# Fitting a nanobody to a bacterial phosphohydrolase

The target was a predicted phosphohydrolase from bacteria, possibly one domain of it: MRIHVLSDLHLEFGSFDYPKVDADLVVLAGDTHVKLNGAKWAIENIPDVPTLYILGNHEYYGEKLPKLSSKLKELCEGTNIHILENNVFEHKGYRFFGATLWTDMSLHGDPLVGGVEALRMNDYKRIRHSSTYRKLRPIDTQFQHAGTISKMTKFMESGDPANSIIITHHAPSIRSLPHQRRNELISCAYTSHLDDLVEELNPLLWIHGHIHHSQDYNIGKTRILSNPRAYVDSPNTGFEPELVIDLEDELERYRAQ

The starting binder was a 122-residue nanobody: EVQLVESGGGVVQPGRSLRLSCAASGFSIYNFAMHWVRQAPGKGLEWIGNIFGPLPPNYNPSLKSLVTISRDDSTNTLYLQMNSLRAEDTAIYYCARAFGASIGPDGGLKYWGKGTLVTVSS

The site was a largely helical surface. On the target, Q142, F143, A146, I149, S150, T153 and E157 formed a helical face, joined by a second stretch carrying D196, L197, E200 and L201, and by loops holding D104 and H193. The nanobody's CDR1 lay near those loops and D196, CDR2 sat around A146, and CDR3 reached from I149 across to E200.

Residues are numbered sequentially along each chain, not by an antibody scheme. All structures and binding effects here were computed rather than measured. Each mutant was made from the best design so far, called the baseline, and compared with it.

## The acidic patch around D196 and E200

Consider F99N, in CDR3, which was predicted to bind far worse than the baseline. The binder's F99 had rested against target T153, E157, E200 and L201, and with asparagine there the nanobody could not be placed reliably. A phenyl ring can cover both a leucine and the carbon stems of glutamates, a job that a short, polar amide probably could not do. F99 stayed.

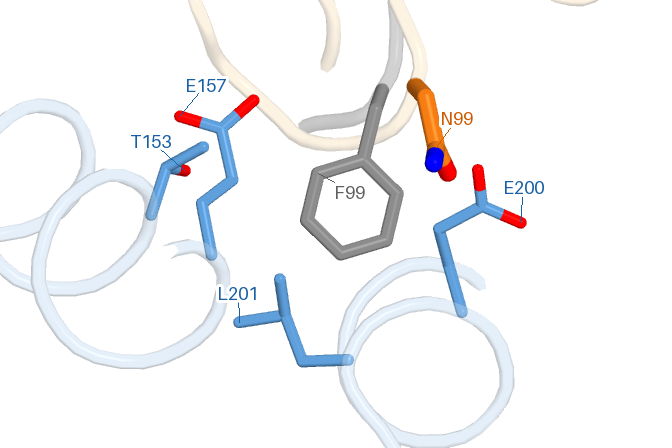
F99N laid onto the baseline's pose, with the old side chain in gray, the new one in orange, and target T153, E157, E200 and L201 in blue. Throughout, dashed lines are the polar contacts of just the one model drawn; the text follows the consensus of the predictions, so the two can differ.

Predicted binding after F27L, in CDR1, was worse than the baseline's. The phenylalanine had leaned on target D196, whereas leucine found no lasting partner. The binder's S28 also lost its backbone hydrogen bond to D196, and its F32 and A101 came away from target E200 and S150, respectively. The larger ring may have helped hold CDR1 in shape, and it was retained.

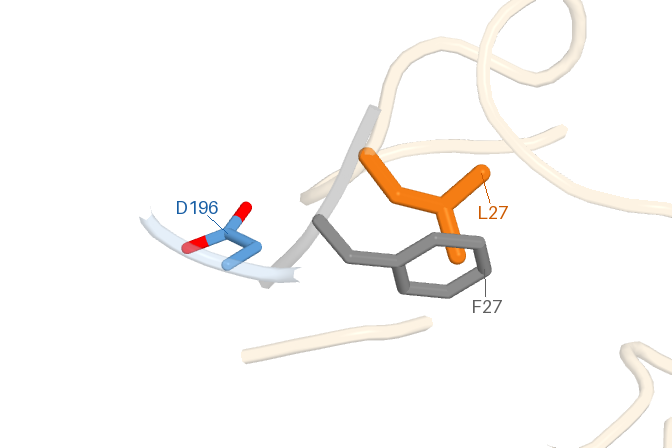
F27L beside target D196.

With F99Y included, the binder was expected to fall far short of the baseline. Tyrosine added only a hydroxyl to the ring that had lain against target T153, E157, E200 and L201, yet no convincing bound arrangement emerged. Being aromatic was apparently not enough: the hydroxyl may have lacked either room or a hydrogen-bonding partner. The mutation was dropped.

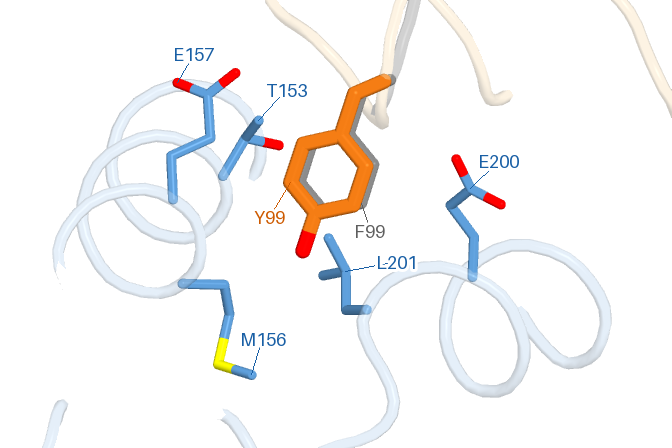
F99Y among target T153, M156, E157, E200 and L201.

## CDR2 and CDR3 along the helices

P54V, in CDR2, was a predicted gain for binding. Proline had touched target Q142, F143 and A146. Valine kept Q142 and F143 but let go of A146, and the backbone hydrogen bond from binder S28 to target D196 disappeared. Those losses do not explain an improvement, though valine may have freed the loop from proline's rigid backbone while still giving F143 a nonpolar neighbor. P54V entered the baseline.

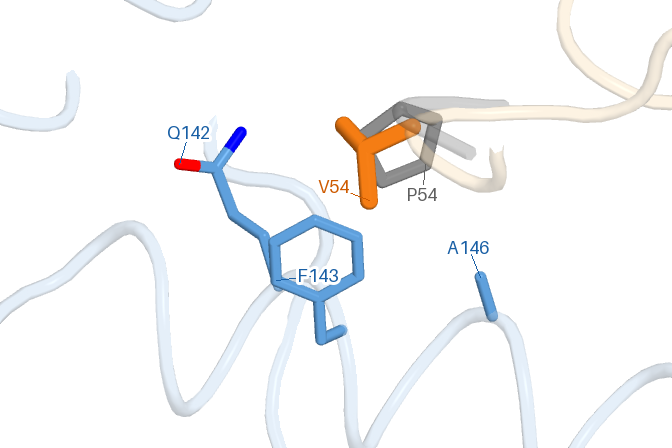
P54V next to target Q142, F143 and A146.

For the F52V mutant, also in CDR2, modelled binding was much weaker than the baseline's. The ring had covered target A146 and I149, a nonpolar patch that the shorter valine no longer reached. Binder S28 regained its bond to target D196 and binder I103 met target S150, but the binder's A101 left I149 and its K110 lost a salt bridge to target E200. The new contacts evidently did not make up the difference, and F52 was kept.

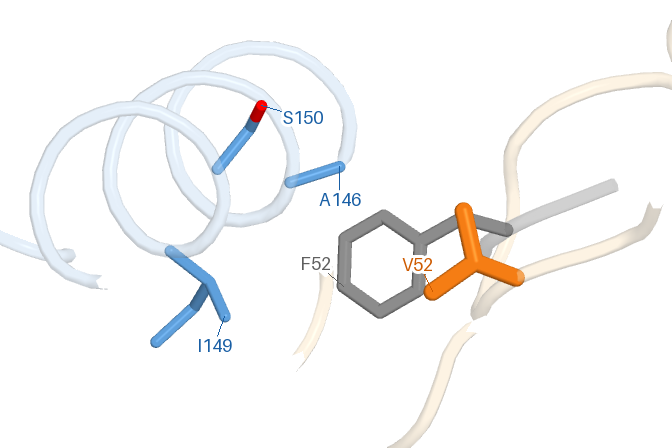
F52V facing target A146, I149 and S150.

Next consider G100M, in CDR3, which sharply worsened predicted binding. The glycine's backbone had formed a hydrogen bond with target E200, and the mutant had no well-defined position on the target. Glycine allows close approaches and backbone angles that other residues find difficult, so methionine may have crowded the interface or bent the loop. The baseline kept its glycine.

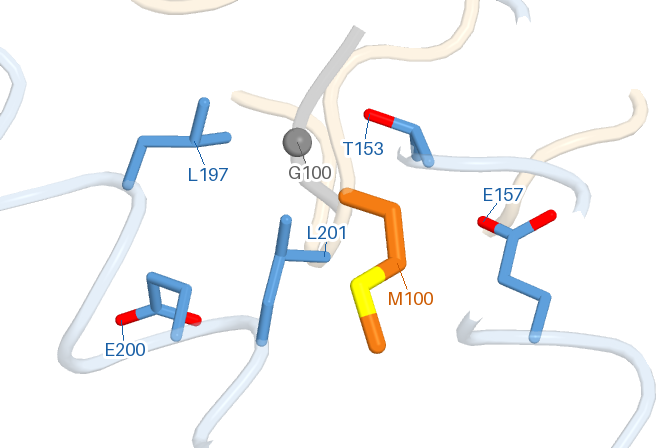
G100M with target T153, E157, L197, E200 and L201.

## The target's loops and the neighboring helical face

Computed binding after N31Y, in CDR1, was better than the baseline's. Asparagine had made a hydrogen bond to the backbone of target H193, while tyrosine lay against that residue instead. An exposed hydrogen bond competes with water and often earns little, so a broad ring against the histidine may have been worth more. N31Y was carried forward alongside P54V.

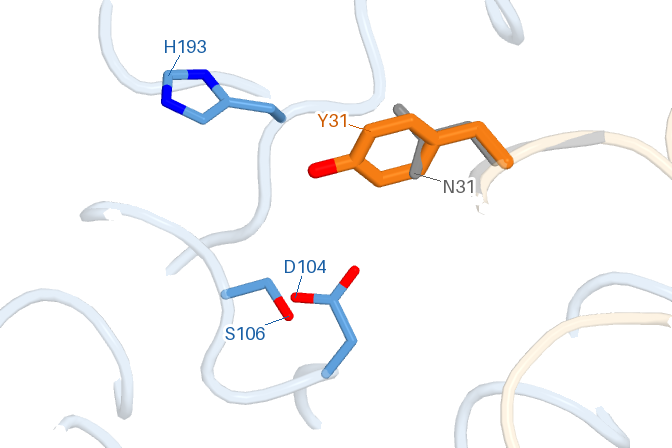
N31Y near target D104, S106 and H193.

As long as it carried A101Y, in CDR3, the binder was predicted to underperform the baseline by a wide margin. Alanine had nestled against target I149 and S150, with its backbone hydrogen-bonded to S150 and T153. The tyrosine mutant gave no trustworthy model of the complex. A backbone held so near a helix probably left no space for a large ring, and A101 stayed.

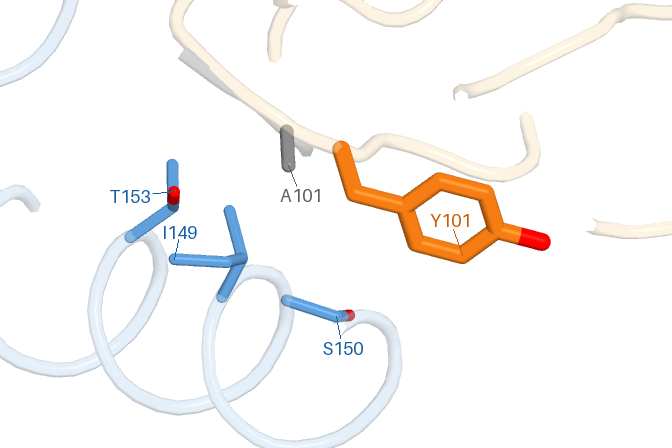
A101Y beside target I149, S150 and T153.

V54P, which put the original proline back into CDR2, was a large predicted loss. Like valine, proline touched target Q142 and F143, and it also recovered A146, so the contacts again failed to explain the ranking. The result agreed with the earlier preference for valine, this time with Y31 in the binder, and was consistent with an effect on loop shape. V54 remained.

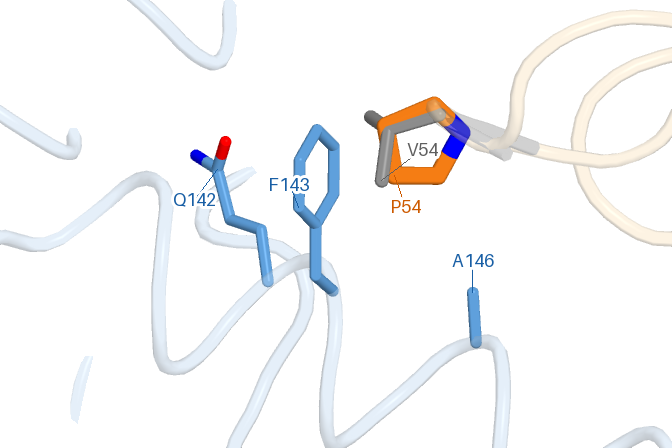
V54P alongside target Q142, F143 and A146.

For the Y31R mutant, expected binding was on par with the baseline's. Arginine preserved tyrosine's contact with target H193, adding a salt bridge to D104 and hydrogen bonds to the side chain and backbone of S106. The binder's neighboring Y30 bonded to the D104 backbone and touched target S106 and P111, while binder F32 and A101 lost their packing against target E200 and S150. Those losses, and the cost of stripping water from polar groups, may have cancelled the gains. The baseline kept Y31.

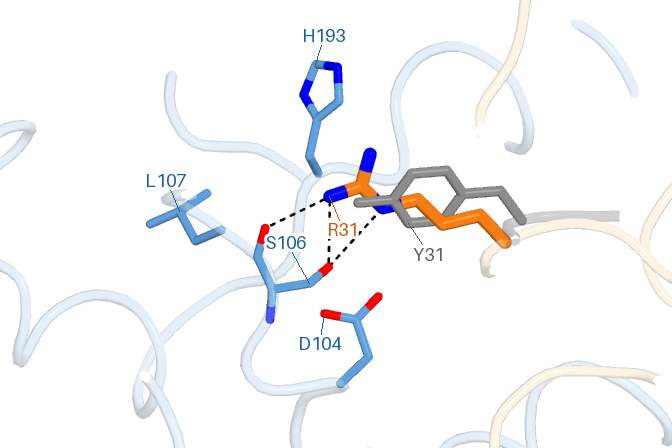
Y31R with target D104, S106, L107 and H193.

Now take V54K, back in CDR2, which left predicted binding far worse. Valine had sat against target Q142 and F143, but with lysine the binding mode became uncertain. A long, charged side chain was probably a poor match for the surface around F143. Of the residues tried here, only valine combined a compact nonpolar side chain with an ordinary backbone, and it stayed.

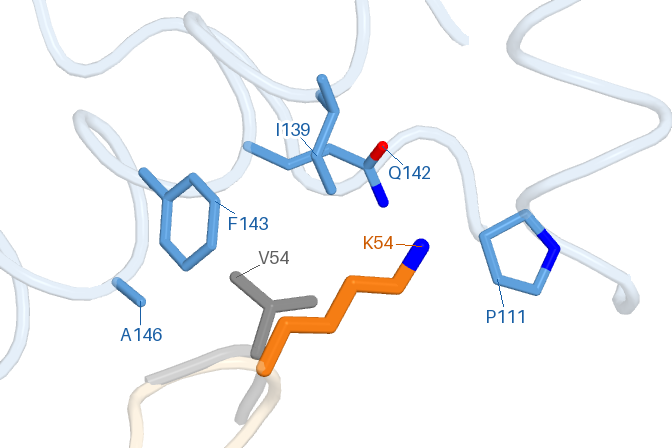
V54K laid onto the baseline's pose, near target P111, I139, Q142, F143 and A146.

## CDR3 and the margins of the interface

Modelled binding after K110D, in CDR3, fell far below the baseline's. The lysine had formed a salt bridge with target E200, and the aspartate mutant could not be positioned with any confidence. Reversing the charge likely turned attraction into repulsion on an already acidic part of the target. K110 was retained.

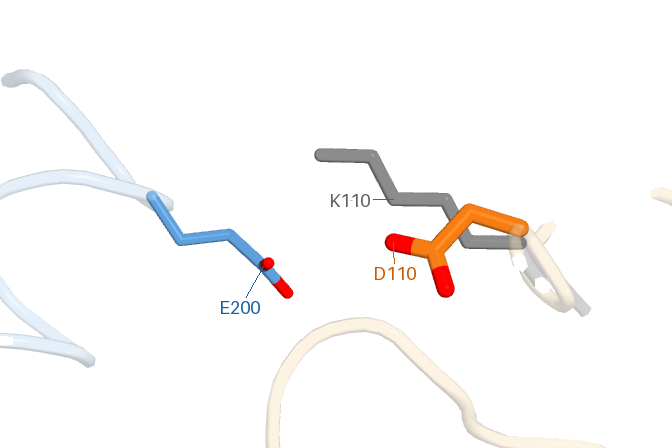
K110D laid onto the baseline's pose, opposite target E200.

With A101G in CDR3, the binder was expected to trail the baseline. Glycine preserved the backbone hydrogen bonds to target S150 and T153, but alanine's packing against I149 and S150 vanished with its methyl group. That small nonpolar contact seemed to matter, although a floppier loop could also have contributed. Together with the heavier penalty for tyrosine, this suggested a space sized for alanine, which stayed.

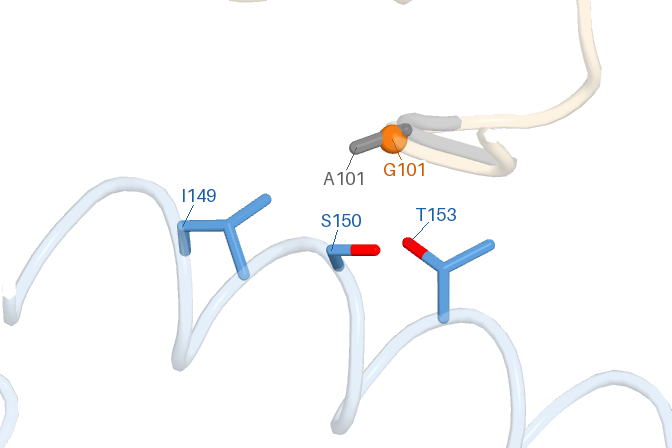
A101G next to target I149, S150 and T153.

Y30R, in CDR1, was roughly neutral for predicted binding. Tyrosine had rested on target D104, whereas arginine settled against S106, and the binder's L55 picked up a contact with target G147. No salt bridge to D104 appeared, a reminder that nearby opposite charges do not always pair. One modest contact seemed to have replaced another, and Y30 was kept.

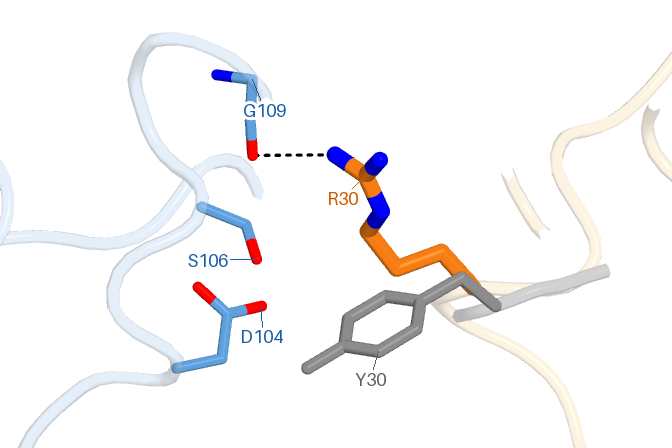
Y30R near target D104, S106 and G109.

For F99N, tried again on the baseline carrying V54 and Y31, expected binding was once more far weaker. In place of the ring's fit against target T153, E157, E200 and L201, there was no dependable model of the complex. The gains in CDR1 and CDR2 apparently could not compensate for this CDR3 side chain, so F99 remained.

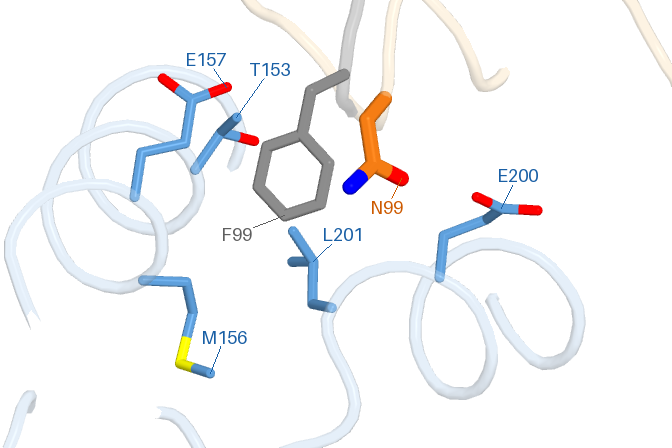
F99N among target T153, M156, E157, E200 and L201.

Consider N58E, in CDR2, which improved predicted binding. Neither asparagine nor glutamate was in sustained contact with the target, and the difference at the interface lay elsewhere, in a new hydrogen bond from binder Y30 to target S106. An indirect effect on loop position was possible, but the contacts did not establish a cause. N58E joined the baseline.

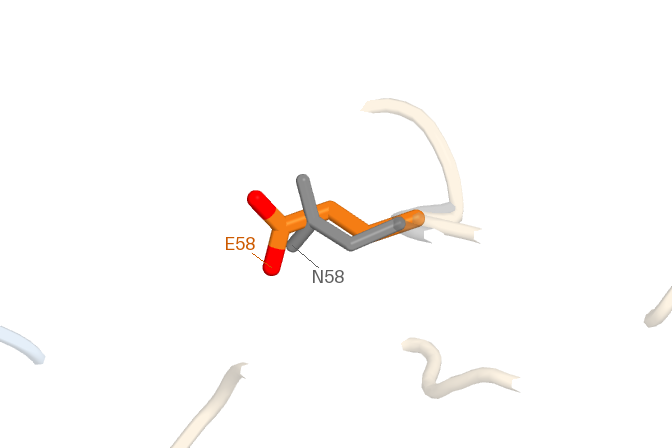
N58E, with no target residue close enough to be drawn.

## The whole interface

The best design combined N31Y/P54V/N58E and was predicted to bind far better than the starting nanobody, with a confidently modelled interface.

Its sequence was: EVQLVESGGGVVQPGRSLRLSCAASGFSIYYFAMHWVRQAPGKGLEWIGNIFGVLPPEYNPSLKSLVTISRDDSTNTLYLQMNSLRAEDTAIYYCARAFGASIGPDGGLKYWGKGTLVTVSS

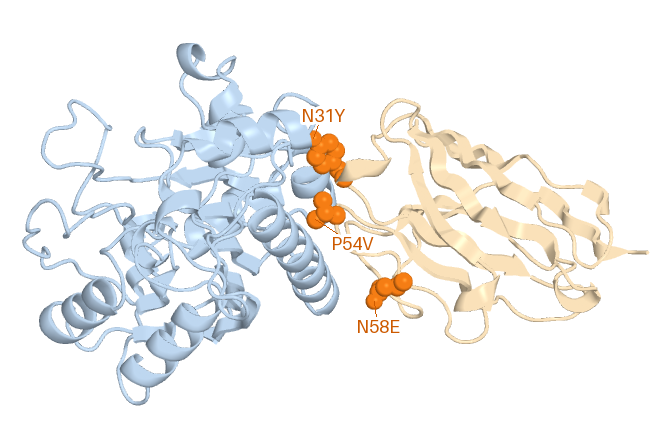
The final complex, with the target in pale blue, the binder in pale orange, and the N31Y/P54V/N58E side chains as orange spheres.

## What this surface wants from a binder

The predictions favored a closely fitted CDR3. That meant phenylalanine at binder position 99 against target T153, E157, E200 and L201, glycine at 100, and alanine at 101, where a methyl group and backbone hydrogen bonds could both meet the helix. They also favored a positive lysine at binder position 110, paired with target E200. The binder's R97 bridged to E200 too, and its S102 bonded to target E157, though neither was varied.

In CDR2, the models preferred a large hydrophobic ring at 52 over target A146 and I149, and a compact valine at 54 beside target Q142 and F143. Glutamate at binder position 58 helped for reasons that remained unclear. In CDR1, phenylalanine outranked leucine at 27, while the positions facing the target's loops were more forgiving: tyrosine beat asparagine at 31, and arginine did about as well as tyrosine at either 30 or 31.

The changes to avoid in the binder, according to these predictions, were added polarity at 99, bulk at 100 or 101, smaller side chains at 27, 52 or 101, proline or lysine at 54, and a negative charge at 110.